# Tuning a minibinder against acyl carrier protein

Our target was an acyl carrier protein from Pseudomonadota: MSESDRLVPKLVSLLEDFTQDWDRDSEAPMTRDTKLLADLGFESIDIIQLLVAIEQDITHKKVPFDQLLMSKGRYVDDLSIGQIADFLAQHTA

We began with this 63-residue minibinder: SLRARLERRFAAEASRQHEPALMRLFFAHVNGELSNEETLAELAKYYRPIDAGVEEAMREAEQ

Modelled complex:
């Protein structure tokens, strides 16, 4: 079982708490393929708050999130839970 | 609920209206210029609270 696979449940738990008061019409469980913007309704302001929450609750240290959020000098269009888990596994293991 | 829908709309509006400031805040955080607590405090200024007056006005407009 990879470190990324171990991080997915932690990210899901955090995201469920993060979005618990949001107006989401979803009973579907979150998975590696769940996308922050498209599936959960995140906005740019929410992304910043989430990254801080990950550092506080999961990694307990600063993470170079500019490497996750930017590719080829541009912001990525969206992020899946799996992409976040994979990135964290590379930078905290 | 009406409150939850308003909060998500305000988050979207804040993200559009303040994109350059949010971008600067993001990089200040990543560069270590702000602590986690400082980052959250600055970010909180862009989350517009829903009070009873705003909720009432929106309820009336939806009628």
């Amino acid at each position: 079982m990879s470190e990324s696979d171990r991080l997915v449940p932690k990210l899901v738990s955090l995201l469920e708490d993060f979005t618990q008061d949001w107006d989401r019409d979803s009973e579907a469980p979150m998975t590696r393929d769940t996308k922050l913007l498209a599936d959960l309704g995140f906005e740019s302001i929410d992304i910043i708050q989430l990254l801080v929450a990950i550092e506080q609750d999961i990694t307990h240290k600063k993470v170079p999130f500019d490497q996750l959020l930017m590719s080829k000098g541009r912001y990525v269009d969206d992020l899946s839970i799996g992409q976040i888990a994979d990135f964290l596994a590379q930078h905290t293991a | 609920s009406l409150r939850a829908r308003l909060e998500r709309r305000f988050a979207a509006e804040a993200s559009r209206q303040h994109e350059p400031a949010l971008m600067r805040l993001f990089f200040a955080h990543v560069n270590g210029e702000l602590s986690n607590e400082e980052t959250l405090a600055e970010l909180a200024k862009y989350y517009r609270p829903i009070d009873a007056g705003v909720e009432e006005a929106m309820r009336e407009a939806e009628q």

Let's look at the site. The target offered a largely helical, hydrophobic patch, including I45, I48, L51, V52, F65 and L69, bordered by acidic residues such as D23, E43, D46 and E55. The binder laid its first helix along this surface, with its own F26 in the patch, while its second helix covered target I45, Q49 and V52.

Every structure and binding outcome here was computed, not measured.

## Step 1: Y47E

As far as binding the target went, Y47E was predicted to be beneficial. The tyrosine, on the binder's second helix, had rested against target I45 and hydrogen-bonded to its backbone and to target D46 and Q49. Glutamate kept only the packing.

Elsewhere, binder E19 gained a hydrogen bond to target S44 and binder L25 reached target I48, while a bond to target K62 and a contact with Q56 disappeared. These trades did not clearly explain the gain. The mutation was carried forward.

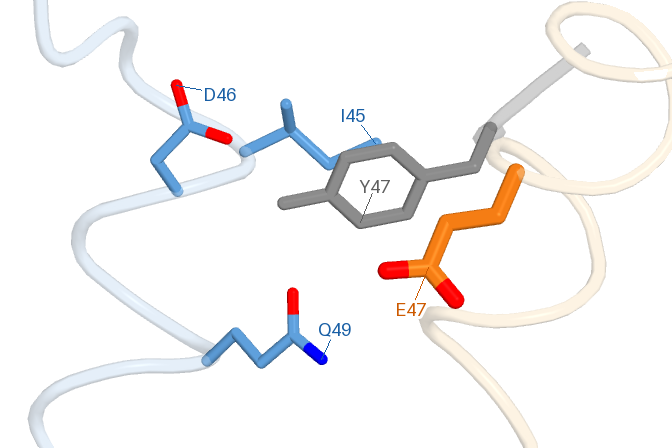
Y47E beside target I45, D46 and Q49, with the old side chain gray, the new one orange and target residues blue. Only one of the repeated predictions is pictured each time, with dashes for its possible hydrogen bonds; some don't hold up in repeat predictions, and the text doesn't count them.

## Step 2: I50L

Given I50L, the variant was expected to fall short of the best design so far. This second-helix isoleucine had only grazed target I45. Leucine made no lasting contact, and binder E47 also lost its hold on I45, so isoleucine may have helped position its neighbor. We kept I50.

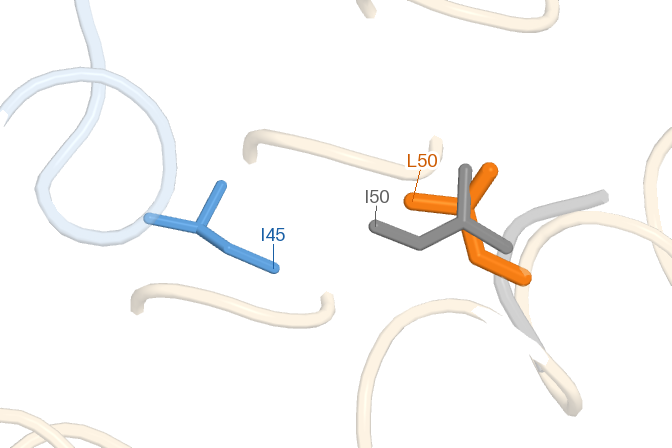
I50L near target I45.

## Step 3: M23R

Carrying M23R, the modelled complex appeared more stable than the best design so far. On the first helix, arginine lay against target Y75 just as methionine had. Binder F26 now reached Y75 too, although binder E19 lost its bond to target S44. A long, positive side chain may have suited an aromatic ring on an acidic protein. M23R joined Y47E.

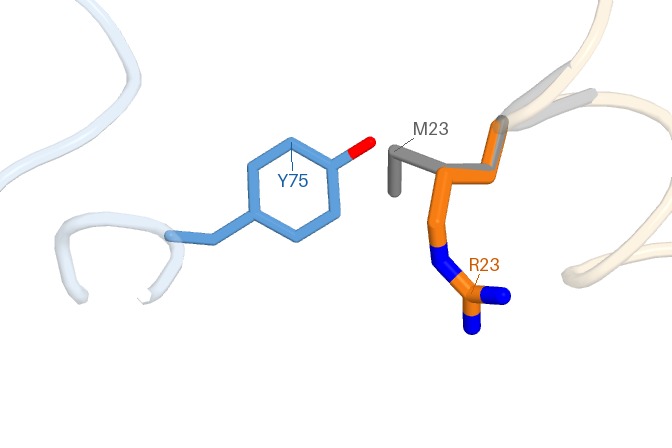
M23R beside target Y75.

## Step 4: F27L/N36D/G53L

The binder bearing F27L/N36D/G53L was predicted to perform like the best design so far. On the first helix, leucine gave up phenylalanine's contact with target M70. On the second, D36 kept target V52 and added Q56, but brought its negative charge close to target E55. Position 53 had no steady contact either way. These effects may have cancelled or simply been small, and none of the mutations was kept.

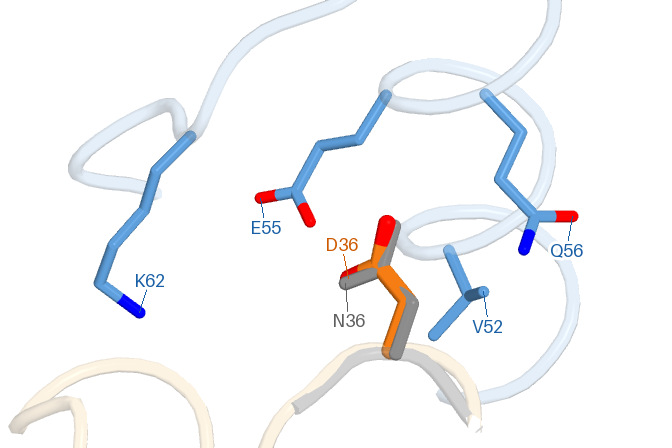
N36D with target V52, E55, Q56 and K62.

## Step 5: S15D/F27L/H29W

The predicted effect of S15D/F27L/H29W was much weaker binding. All three sat on the first helix. Serine had hydrogen-bonded to the backbone of target S44 and I45; aspartate bonded only to S44 and approached the like-charged target E43. L27 again let go of target M70. Tryptophan traded histidine's side-chain bonds to target E55 and K62 for packing against L51, V52, E55 and F65.

Binder R8 also lost its salt bridge to target D46. With so much changing, we could not assign the loss to any one mutation, and the set was dropped.

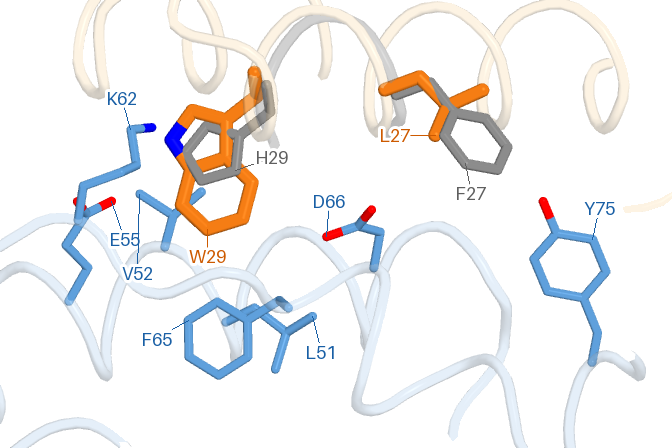
H29W and F27L with target L51, V52, E55, K62, F65, D66 and Y75.

## Step 6: L22I

Next came L22I, and the result was modelled as a far looser binder than the best design so far. This first-helix leucine had nestled against target I45 and I48. Isoleucine touched S44 and I45 instead, and binder F26 and E47 lost target Y75 and I45, respectively.

Notice that the two side chains differ only in where they branch. Branching next to the backbone probably spoiled the reach to I48. L22 stayed.

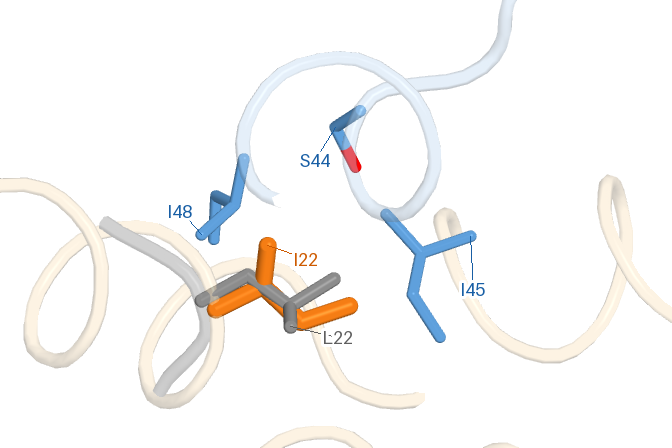
L22I with target S44, I45 and I48.

## Step 7: L40E

For binding the target, L40E was computed to be neutral. Glutamate leaned on target V52 from the second helix as leucine had, presumably through its hydrocarbon stem, while binder L43 slipped off target I45. The mutation was not adopted.

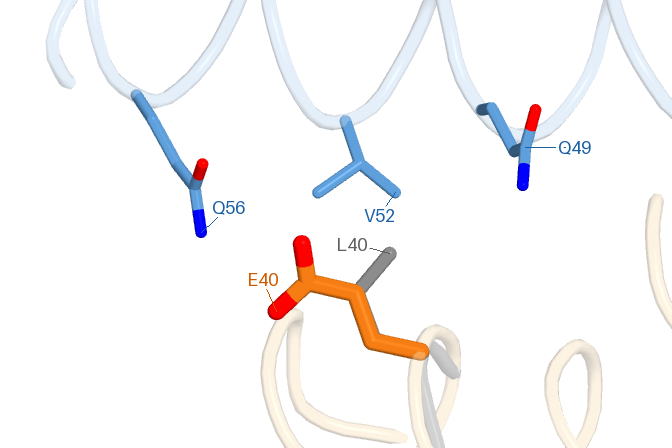
L40E with target Q49, V52 and Q56.

## Step 8: H29W

Given H29W alone, the variant was expected to bind less well than the best design so far. Tryptophan again spread over target L51, V52, E55 and F65 and kept the backbone bond to K62, but histidine's side-chain bonds to E55 and K62 were gone. So was the backbone bond from binder L34 to target K62.

The added surface apparently could not repay those polar losses, and H29 stayed. The decline was milder than in step 5, suggesting that the other mutations had contributed there.

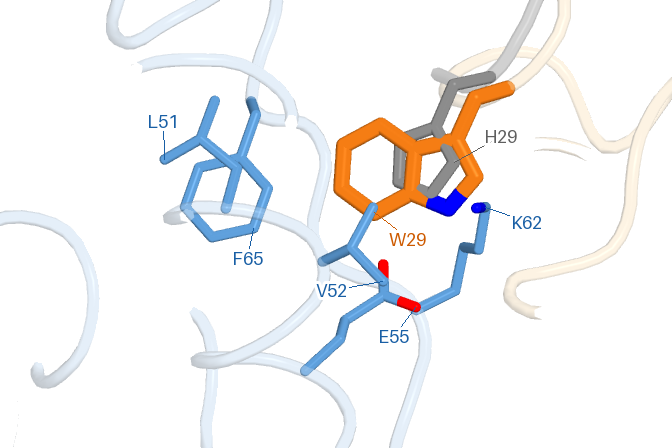
H29W with target L51, V52, E55, K62 and F65.

## Step 9: T39D

With T39D, the computed complex appeared far less stable than the best design so far. Threonine had sat against target V52 from the second helix, whereas aspartate found no steady partner. The losses spread: binder F26 left target F65, and binder H29 and L34 each lost a contact with target K62. A charge was probably costly so near the hydrophobic patch. We kept T39.

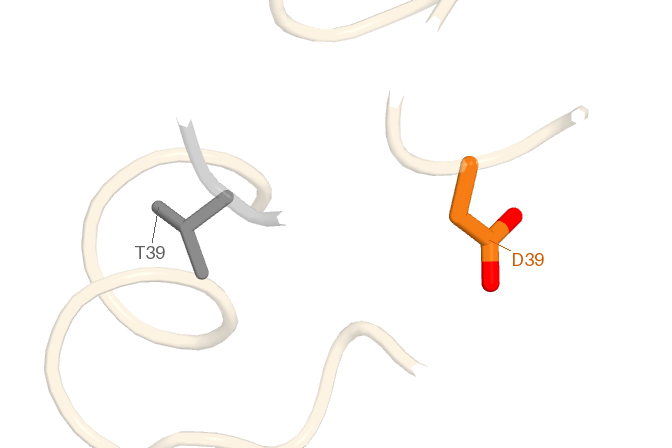
T39D, with the old binder laid onto the new pose and no target residue near enough to draw.

## Step 10: H18N

The binder bearing H18N matched the best design so far in the predictions. Neither side chain at this first-helix position engaged the target steadily, which fitted the lack of effect. H18 remained.

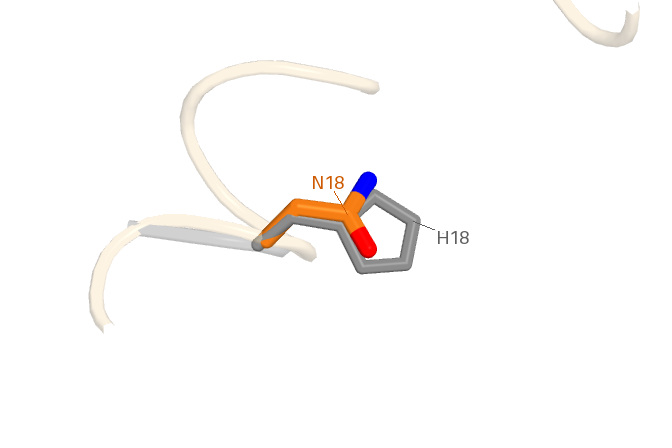
H18N, with no target residue near enough to draw.

## Step 11: H29M

The expected effect of H29M was weaker binding. Methionine touched target L51 and preserved the backbone bond to K62, but could not replace histidine's side-chain bonds to E55 and K62. As with tryptophan, binder L25, F26 and L34 lost contacts with target I48, Y75 and K62, respectively.

Two quite different hydrophobic replacements thus pointed the same way: this position seemed to favor histidine's polar ring. The mutation was discarded.

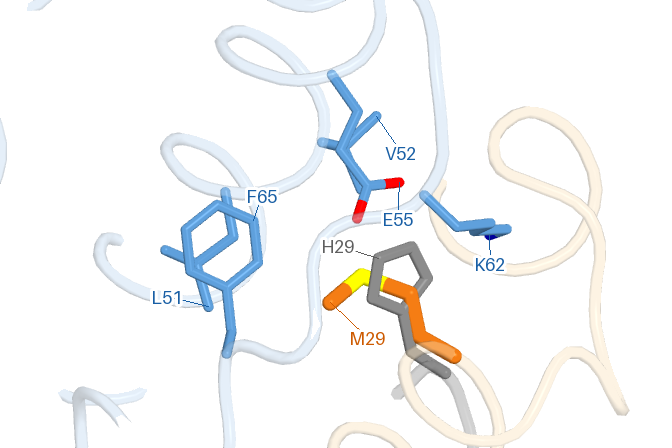
H29M with target L51, V52, E55, K62 and F65.

## Step 12: L40N

It was then the turn of L40N, which gave a binder predicted to be about as tight as the best design so far. Leucine's packing against target V52 dwindled to a light touch on V52 and Q56. Binder L43 lost target I45, but binder Y46 picked it up and binder E47 bonded to target Q49, perhaps compensating. Position 40 had now tolerated two polar residues, though leucine stayed.

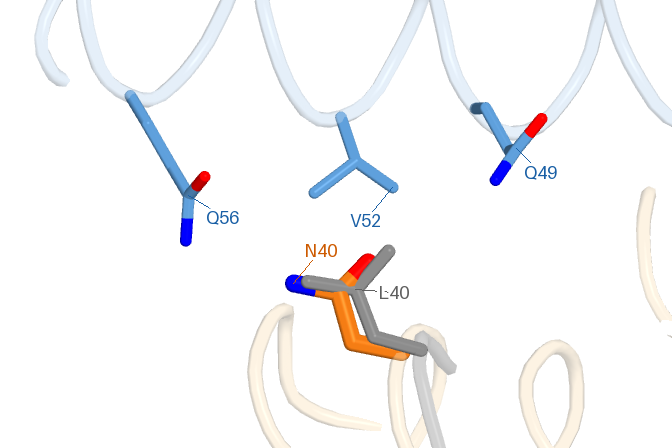
L40N with target Q49, V52 and Q56.

## Step 13: Y46F

As far as predicted binding went, Y46F was neutral. Both rings merely brushed target I45 from the second helix, so the hydroxyl seemed to contribute little. We kept Y46.

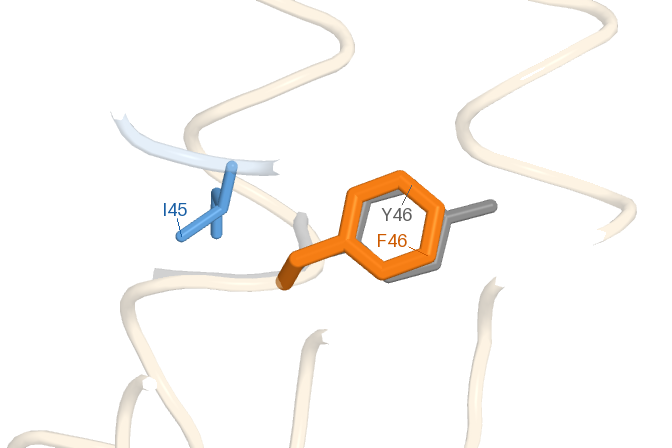
Y46F near target I45.

## Step 14: E19L/N36S/E47R

Given E19L/N36S/E47R, the variant was expected to surpass the best design so far. Position 19, on the first helix, went from skimming target Y75 to skimming S44. On the second helix, serine exchanged asparagine's packing against target V52 for faint contacts with V52, E55, Q56 and K62. Arginine replaced glutamate's contact with target I45 by a salt bridge to D46.

That bridge was a tempting explanation, as was removing two negative charges near an acidic target. But no mutation was tested alone, and glutamate had earlier beaten tyrosine at 47, so charge could not be the whole story there. All three were carried forward.

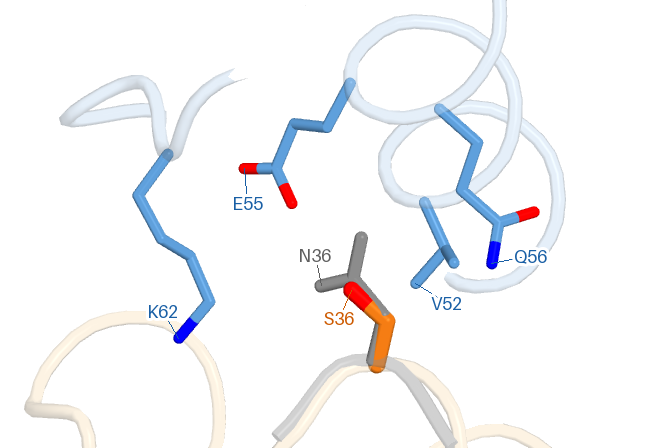
N36S with target V52, E55, Q56 and K62.

## Step 15: G32N

Carrying G32N, the modelled complex appeared as stable as the best design so far. In the loop between the binder's helices, glycine had hardly met target K62. Asparagine hydrogen-bonded to it, but binder T39 lost target V52, possibly offsetting the new bond. Glycine stayed.

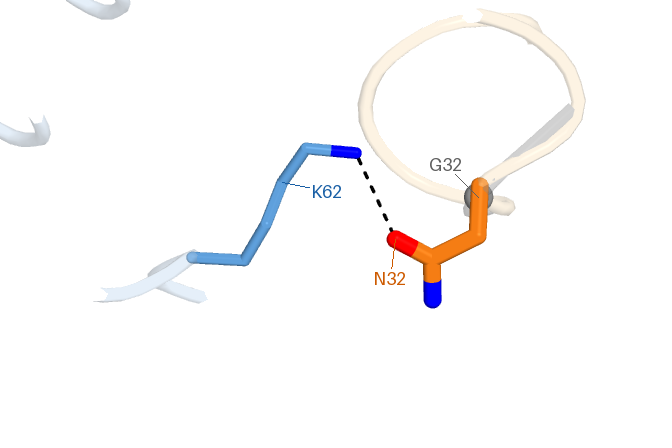
G32N beside target K62.

## Step 16: R5Q

The binder bearing R5Q was computed to perform like the best design so far. Both side chains rested against target D23 from the start of the first helix. Arginine had formed no salt bridge there, which may explain why its charge was dispensable. R5 was retained.

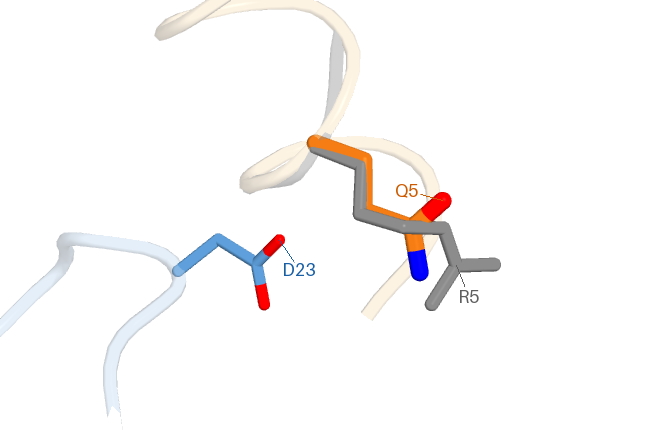
R5Q beside target D23.

## The resulting design

The best design overall came from step 14 and carried E19L/M23R/N36S/Y47R relative to the start: SLRARLERRFAAEASRQHLPALRRLFFAHVNGELSSEETLAELAKYRRPIDAGVEEAMREAEQ

It was predicted to bind far better than the starting design, with a confidently modelled interface.

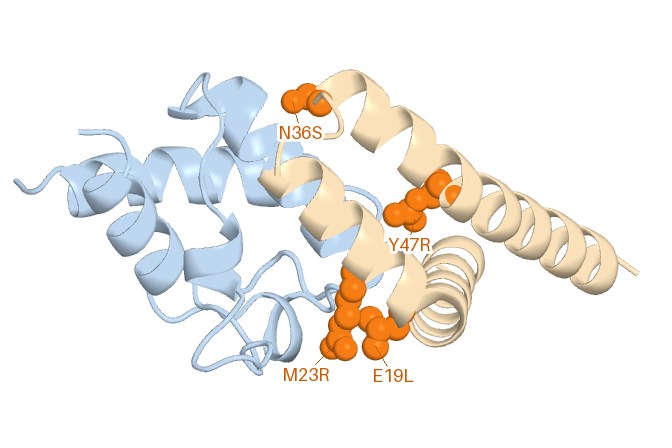
The whole final complex, with the target pale blue, the binder pale orange and side chains that differ from the start as orange spheres.

So what did this target want? The predictions favored a hydrophobic center, with binder F26 in the patch around target I48, L51 and F65, flanked by binder L43. They preferred leucine to isoleucine at binder position 22, and threonine to aspartate at 39, against target V52.

Around that center, they favored polar partners, most clearly binder H29 facing target E55. Binder S15 on the backbone of target S44 and I45, and binder R8 paired with target D46, also persisted, although neither was tested alone. Arginine was favored at binder position 23, against target Y75, and as part of a combination at 47, beside target D46. Binder positions 5, 18, 32, 40 and 46 tolerated what was tried.

The predictions argued against hydrophobic replacements for binder H29, against aspartate at 39 and possibly at 15, and against treating leucine and isoleucine as interchangeable at 22 or 50.